A nanobody against an Alistipes PepSY-like protein

The starting design was a nanobody that sat across several strands of its target and the loops and helices beside them, making contact through all three CDRs. The target was a putative beta-lactamase-inhibitor-like, PepSY-like domain-containing protein from Alistipes, and the sequence used may be just one domain of it. All the structures here were modelled, so every effect on binding should be read as a prediction rather than a measurement.

Target sequence: MGLVSLGVMAGCDDDSKSVKVPAAVQAAFGEMFPAASHVEWEDKGGYMVADFRSAGTVMQAWFDAAGKWYMTEEDISYAELPRAVRTAYEAGDYAAWHVDDVDKLLRNGQETVYVLEVERAEQEFDLYYSEDGVLLREVPDRDGNDDHGDMLPQELSKAISDFIARKYPGARIVDAEREKGNTEVDIIFAGKALEVCFGTGDAWLWTKTGVRLSEVPDVVRRTLQSSQYGTWGIDDVDLYESPDRVWYAIEVEDPQSEREATVRILEDGTLL

Starting nanobody: EVQLVESGGGLVQAGGSLRLSCVASGITGSLLFMAWYRQPPGNERDWVATIYGRLAAYADSVKGRFTVSRDNAKNTLYLQMNSLEPEDTATYYCWDASRDIWGQGTLVTVSS

Predicted starting complex, target first:
Amino acid sequence: MGLVSLGVMAGCDDDSKSVKVPAAVQAAFGEMFPAASHVEWEDKGGYMVADFRSAGTVMQAWFDAAGKWYMTEEDISYAELPRAVRTAYEAGDYAAWHVDDVDKLLRNGQETVYVLEVERAEQEFDLYYSEDGVLLREVPDRDGNDDHGDMLPQELSKAISDFIARKYPGARIVDAEREKGNTEVDIIFAGKALEVCFGTGDAWLWTKTGVRLSEVPDVVRRTLQSSQYGTWGIDDVDLYESPDRVWYAIEVEDPQSEREATVRILEDGTLL
Amino acid sequence: EVQLVESGGGLVQAGGSLRLSCVASGITGSLLFMAWYRQPPGNERDWVATIYGRLAAYADSVKGRFTVSRDNAKNTLYLQMNSLEPEDTATYYCWDASRDIWGQGTLVTVSS
């Protein structure tokens, strides 16, 4: 039986406010998590969110007001990660970082995603992995907010899903996100994470994937080296494809001032 | 204007090998995203292999037997086909997925 403070909602003028939980949400929650304890509810952007414990696991579950389940976040240990995720993490660039937290995201109608919160010195990142160990995202985590509402399931239009199936045969769609009027879709194609962006009218805008500096054409590296950023440290390299051009976006940081810049260079070496 | 011309098809016995080439002309950039498809007689086109940057992907039916590669200096995409089977008989097409341009195809016939 979950903990819900219905008496507070009935006009208690106490110094705390209770979230009013619709009956449909309480019913859905009770069916999914019959052993839940220490249940606390909050309203996050119109979603009813339960924080609770079940069988010793700290959990958070997201519902809409009609009681539809969207996502459950489980705090798990590093040892509970799939072997493929542990192997990928231990072989990757963050292997020496401290793992602060591990979350398992179970999402309605979409693949499970694992999130590793990693830290070294003053830098924190959330690393998103597929169950089979593909690194999907590397996101700075500077505000300490642990919820992953950006991973809530999103429906894709038929036009977008058809485009992806045609252009990237066999790809798996892992996540989709609306961002400033665009639709950004994370896919796994041949074991590699790609981000595919669509704009107005579901028009394909670009596809992005992370690459190593060694994969960048010599002419592009030479342009960077001869630019004002030639002595700056390289933080990240992304390959972009669009209908009319291919370019590299290279994130750089001045070791003296710690100023950051993104240098965009066409595949033929032209600085943009 | 961009054109793709396949070559290297022919008649080969089961267990044999062929190397297909796809030469791109009229290109103002690289061959970043290229693929091979095949159309068996009387059937739809089936995906065979894709090259995307340094990434190569293969249909299950050809994994371990076929290899896709690219020579950007020659604007040429290759498909090395080993351990050929009669079921590999098809017209093979290259596709520039970035520009949505198809070649005219090259016929591969694998006899038993």

Residues are numbered sequentially along each chain, with no antibody numbering scheme. In the nanobody's CDR1, Ser30 hydrogen-bonded to the target's Glu267, Leu32 lay against Glu241 and Val246, and Phe33 against Lys167, Tyr168 and Glu241. From CDR2, Thr50, Leu55 and Ala57 gathered around the target's Phe189, while Tyr52 rested on Leu194 and hydrogen-bonded to Glu241, and Arg54 lay against Glu215. In CDR3, Trp95 and Ala97 met the target's Lys167, and Ser98 hydrogen-bonded to Glu241. The framework residue Trp47 leaned on the target's Pro169. Each mutant was built on the running best and compared with it.

The first mutant had isoleucine in place of Leu32, in CDR1, and its predicted affinity stood below that of the starting design. The leucine had lain against the target's Glu241 and Val246, but the mutant could not be placed on the target with confidence. Isoleucine is just as greasy and only branches closer to the backbone, so shape may have mattered in this setting, though there were no reliable new contacts to show it.

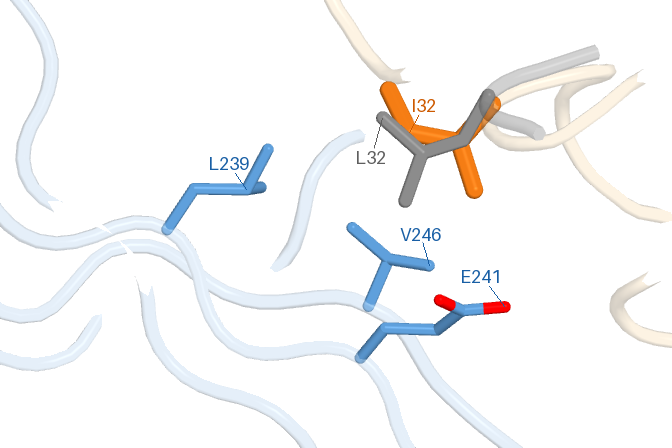
Isoleucine in place of Leu32 near Leu239, Glu241 and Val246, with the old side chain in gray, the new one in orange and the target's residues in blue. In every panel, a dashed line is a polar contact in that particular model; only those that persist from model to model count as bonds in the text.

With isoleucine in place of Ala57, in CDR2, the modelled complex seemed more loosely bound. The alanine's methyl group had sat directly against the target's Phe189, and the mutant found no dependable binding position. The likely reading is that there was little room for a branched side chain so close to that ring.

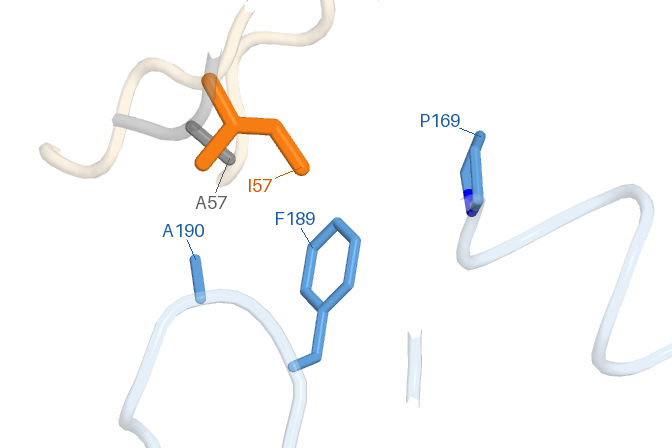
Isoleucine in place of Ala57, with the target's Pro169, Phe189 and Ala190.

Taken alone, the mutant with leucine in place of Ala56, also in CDR2, was predicted to bind more tightly, and it became the running best. Alanine had only grazed the target's Ala190, and leucine did no more. The new contact appeared elsewhere, between the nanobody's Trp95 and the target's Arg166. The mutation may have nudged the way the nanobody sat, but its own contacts did not explain the gain.

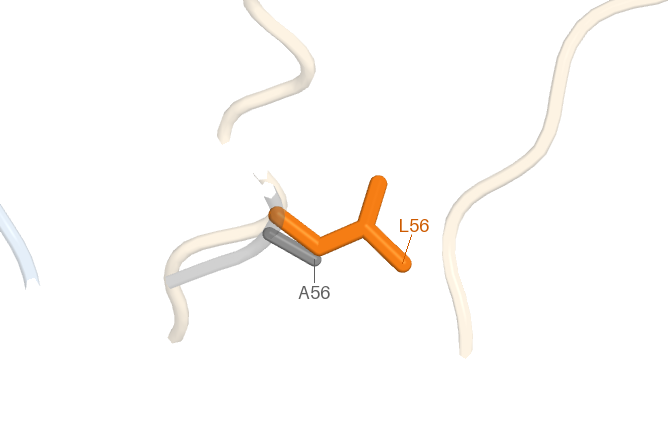
Leucine in place of Ala56, with no target residue close enough to be drawn.

Next came valine in place of Tyr52, in CDR2, which was probably far looser than the running best. The tyrosine had lain against the target's Leu194 and Glu241 and hydrogen-bonded to the latter. Valine has neither the reach nor the hydroxyl for that job, which may be why the mutant had no convincing docked arrangement.

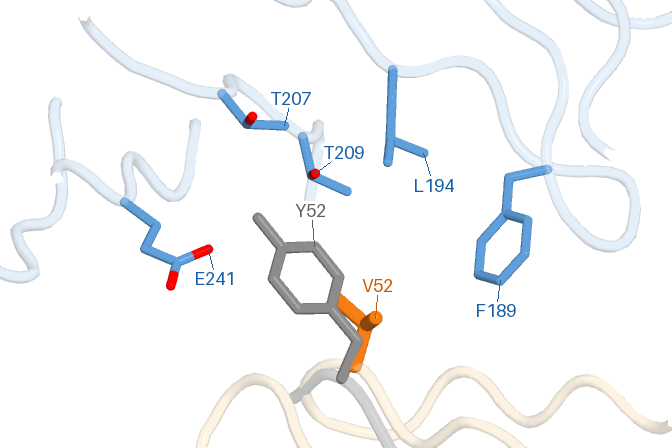
Valine in place of Tyr52, with the target's Phe189, Leu194, Thr207, Thr209 and Glu241.

The predicted consequence of proline in place of Tyr52 was greatly weakened binding. Again the model could not settle how the proteins met. Proline could hardly replace the ring on the target's Leu194 or the hydrogen bond to Glu241, and it also constrains the backbone, which may have disturbed CDR2.

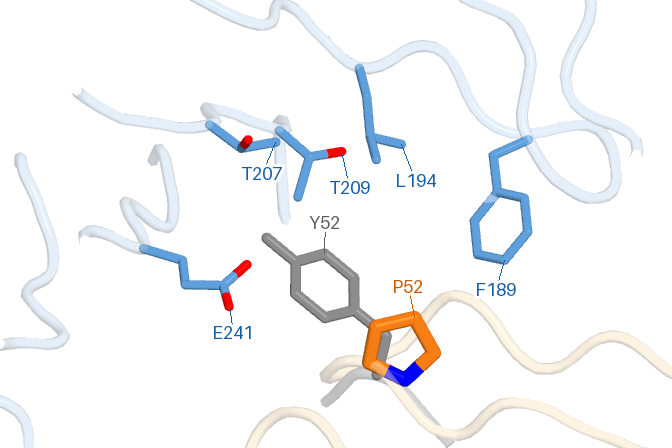
Proline in place of Tyr52, laid onto the earlier design's pose, with the target's Phe189, Leu194 and Glu241 among the residues drawn.

Computed affinity with aspartate in place of Leu32 stood about level with that of the running best, which was kept. The leucine had by then been touching the target's Leu239, Glu241 and Val246; the aspartate gave that up and brought its negative charge near Glu267. That sounds costly, but the neighbours rearranged. The nanobody's Phe33 left Lys167 and Tyr168 for Leu239 and Val246, and its Tyr52 traded packing against Glu241 for packing against Tyr168. Phe33 may have compensated by covering the vacated hydrophobic patch.

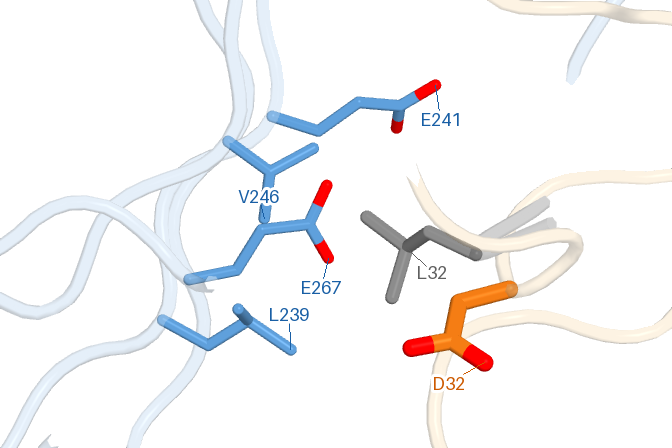
Aspartate in place of Leu32, with the target's Leu239, Glu241, Val246 and Glu267.

With aspartate in place of Ser30, in CDR1, the modelled complex seemed far more loosely bound. The serine had hydrogen-bonded to the target's Glu267 through both side chain and backbone, and no trustworthy placement emerged for the mutant. Aspartate would swap a hydrogen-bond donor for a negative charge facing another negative charge, a plausible cause of so large a loss.

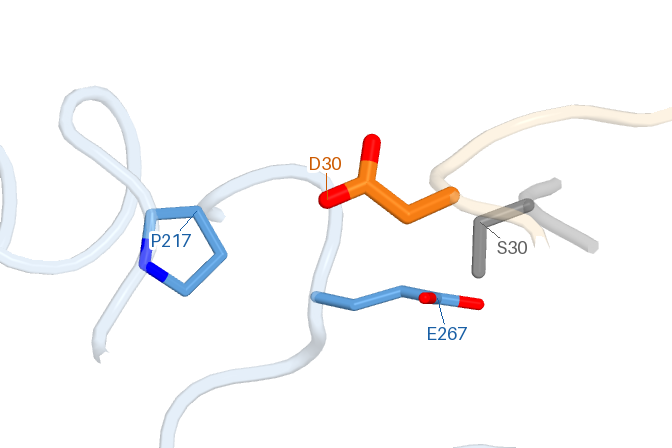
Aspartate in place of Ser30, with the target's Pro217 and Glu267.

The mutant with phenylalanine in place of Ala57 was expected to bind far less tightly than the running best. One might picture the new ring stacking on the target's Phe189, but alanine already touched that residue, and the mutant's position on the target was uncertain. As with isoleucine, crowding seemed the likeliest explanation.

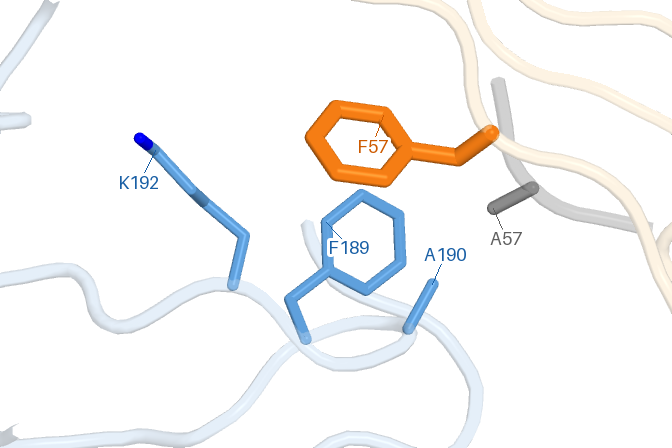
Phenylalanine in place of Ala57, with the target's Phe189, Ala190 and Lys192.

Leucine in place of Ser30 was probably looser than the running best. It too yielded no reliable complex. Leucine cannot offer the target's Glu267 a side-chain hydrogen bond, but neither does it repel it, which would fit a smaller penalty than aspartate's. Both results suggested that the serine hydroxyl was useful.

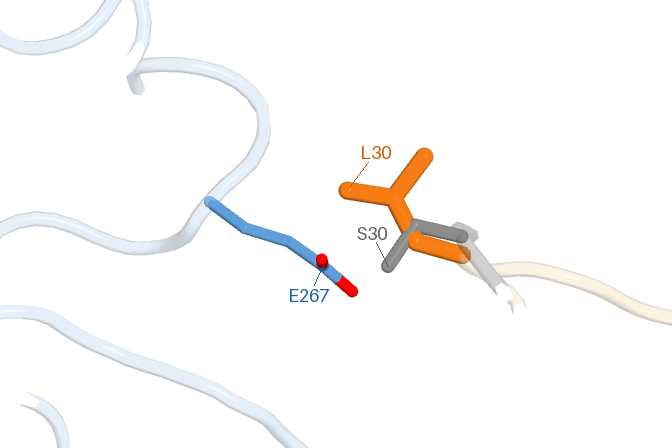
Leucine in place of Ser30, with the target's Glu267.

Lysines in place of both Tyr52 and Leu55, in CDR2, had the predicted consequence of greatly weakened binding. Tyr52 had spanned the target's Leu194 and Glu241, and Leu55 had lain against Phe189, Ala190 and Lys192; the double mutant could not be docked with any certainty. Although a lysine might in principle pair with Glu241, these mutations put charges on a largely hydrophobic patch, one of them near the target's own Lys192. Their separate shares of the loss could not be told apart.

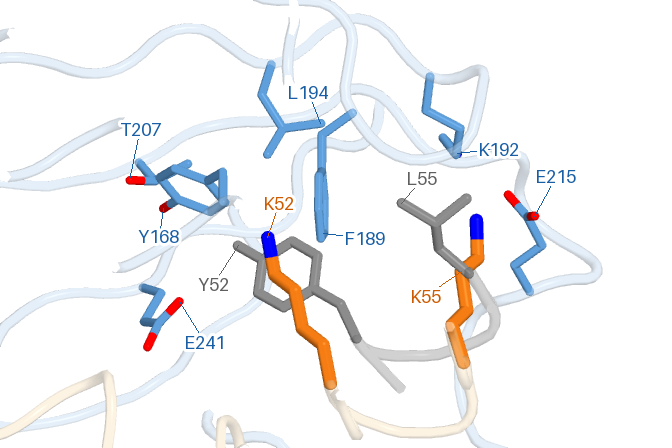
Lysines in place of Tyr52 and Leu55, with target residues including Phe189, Lys192, Leu194 and Glu241.

Predicted affinity with tyrosine in place of Ala57 stood far below that of the running best. The alanine's snug contact with the target's Phe189 again gave way to an ill-defined complex. Isoleucine, phenylalanine and tyrosine had all lost here, the aromatic rings most heavily, which pointed to a limit on size.

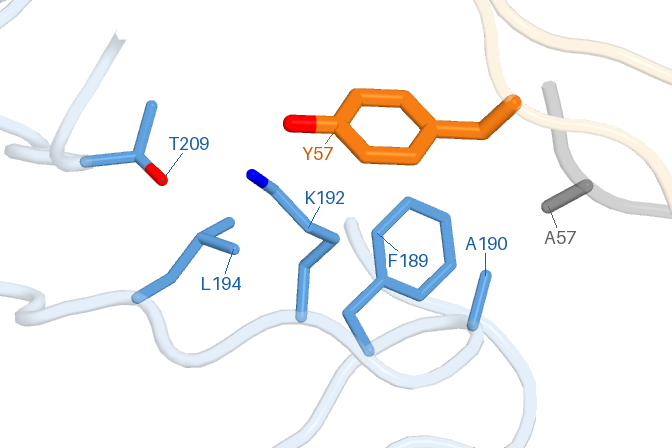
Tyrosine in place of Ala57, with target residues including Phe189, Ala190 and Lys192.

With arginine in place of Ser98, in CDR3, the modelled complex seemed more tightly bound, and this mutant became the running best, keeping Leu56. The serine had simply hydrogen-bonded to the target's Glu241. The arginine lay along Glu241, Ser242 and Val246 and hydrogen-bonded to the backbone of Ser242 and Pro243, while the nanobody's Phe33 lost touch with Glu241. A long, positively charged hydrogen-bond donor plausibly suited this acidic stretch of strand and loop, although no salt bridge was seen in this mutant.

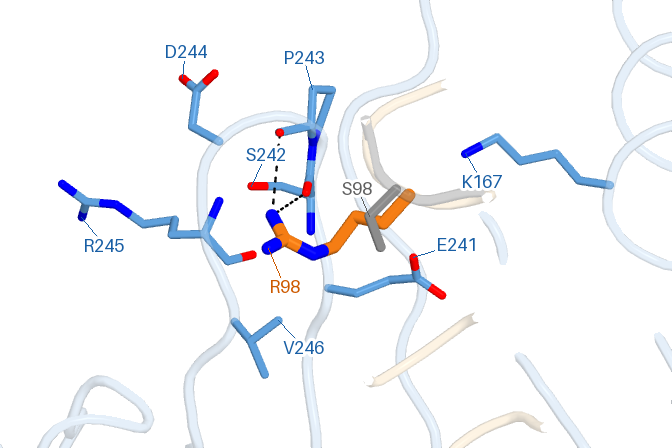
Arginine in place of Ser98, with target residues including Glu241, Ser242, Pro243 and Val246.

Taken together, glycine in place of Phe33, in CDR1, and serine in place of Arg54, in CDR2, were predicted to tighten binding, and both were carried into the new running best. The phenylalanine had rested on the target's Lys167 and Tyr168, whereas glycine made no lasting contact. Arg54 had merely lain against Glu215, and serine hydrogen-bonded to it. Around them, the nanobody's Tyr52 picked up Tyr168, and Arg98 exchanged its hydrogen bonds to the target's backbone for a salt bridge with Glu241 and contact with Trp204. Leu32 lost touch with Val246. Removing the ring may have let these neighbours settle differently, but neither mutation was tested alone, so the credit belonged to the pair.

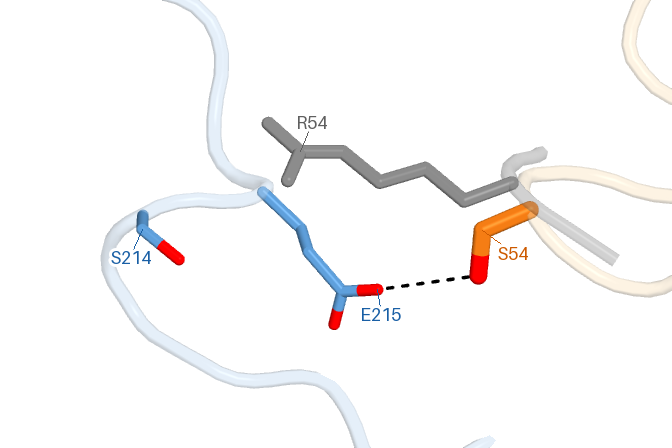
Serine in place of Arg54, with the target's Ser214 and Glu215.

Phenylalanine in place of Gly53, in CDR2, was probably indistinguishable from the running best, and it was not kept. Glycine had made no persistent contact, while the ring reached the target's Val211, Glu215 and Leu239. The extra packing brought no predicted benefit, perhaps because it was offset by lost backbone freedom or by covering a charged group.

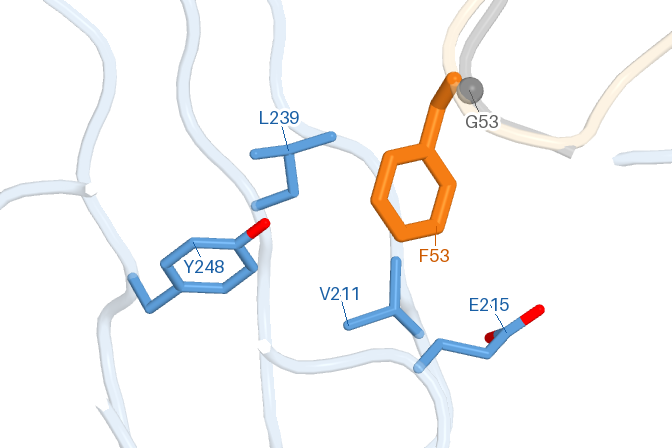
Phenylalanine in place of Gly53, with the target's Val211, Glu215, Leu239 and Tyr248.

The predicted consequence of leucine in place of Tyr52 was weakened binding. The tyrosine had touched the target's Tyr168, Leu194 and Glu241 and hydrogen-bonded to Glu241. Leucine kept Tyr168 and found Phe189, but lost Leu194 and Glu241. The nanobody's Leu55 came off Phe189, while Leu32 and Arg98 gained Val246. Leucine thus supported a defined complex where valine and proline, in an earlier background, had not, yet it apparently could not match tyrosine's reach and hydroxyl.

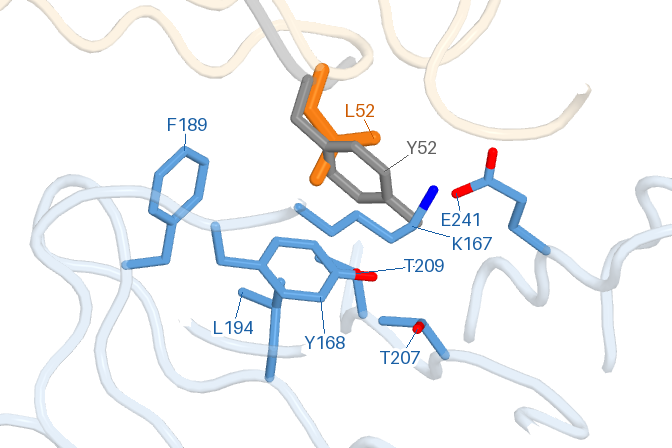
Leucine in place of Tyr52, with target residues including Tyr168, Phe189, Leu194 and Glu241.

Isoleucine in place of Leu32 was then tried on the current background, and computed affinity stood about level with that of the running best, which stayed unchanged. Isoleucine kept leucine's contacts with the target's Leu239 and Glu241 and added Val246, while the nanobody's Tyr52 gained Thr207. The same mutation had been unfavourable in the starting design, so its effect seemed to depend on its surroundings, possibly including the loss of the neighbouring Phe33 ring.

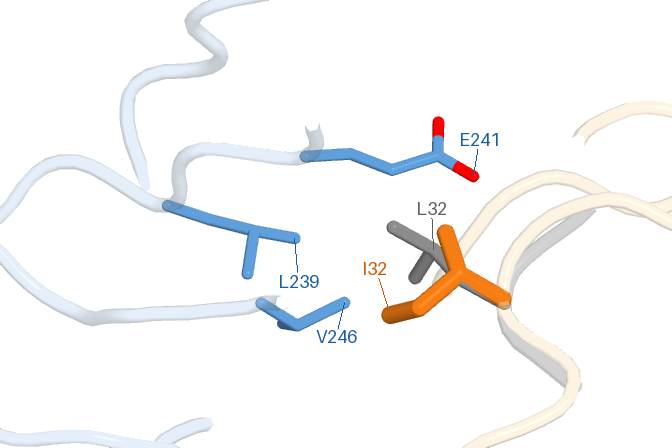
Isoleucine in place of Leu32, with the target's Leu239, Glu241 and Val246.

The best design overall therefore carried glycine in place of Phe33, serine in place of Arg54, leucine in place of Ala56 and arginine in place of Ser98. It was predicted to bind far better than the starting design, with a confidently modelled interface that also included a salt bridge from the nanobody's Asp100 to the target's Arg166.

Final nanobody: EVQLVESGGGLVQAGGSLRLSCVASGITGSLLGMAWYRQPPGNERDWVATIYGSLLAYADSVKGRFTVSRDNAKNTLYLQMNSLEPEDTATYYCWDARRDIWGQGTLVTVSS

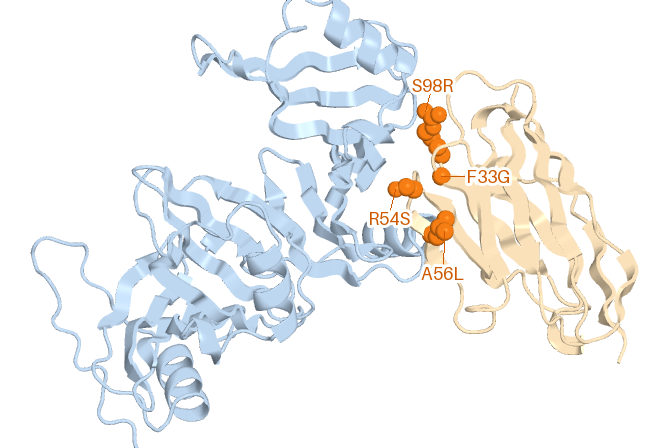
The whole final complex, with the target in pale blue, the nanobody in pale orange and the side chains that differ from the start as orange spheres.

What the predictions favoured against this target was a binder that engaged Glu241 with both a tyrosine at position 52, which also covered Tyr168 and Leu194, and an arginine at 98. They favoured serine at 30 for the target's Glu267, and a small alanine at 57 against Phe189, accompanied by Thr50 and the hydrophobic Leu55. Leucine at 56 helped for unclear reasons, and glycine at 33 with serine at 54 was supported only as a pair. The binder's Trp47, Trp95 and Asp100 supplied contacts around the target's Arg166, Lys167 and Pro169 but were never varied. Position 32 was tolerant in some backgrounds, and a ring at 53 added nothing. The things to avoid were bulk at 57, an acidic or greasy side chain at 30, smaller nonpolar replacements for Tyr52, and lysines at 52 and 55 together.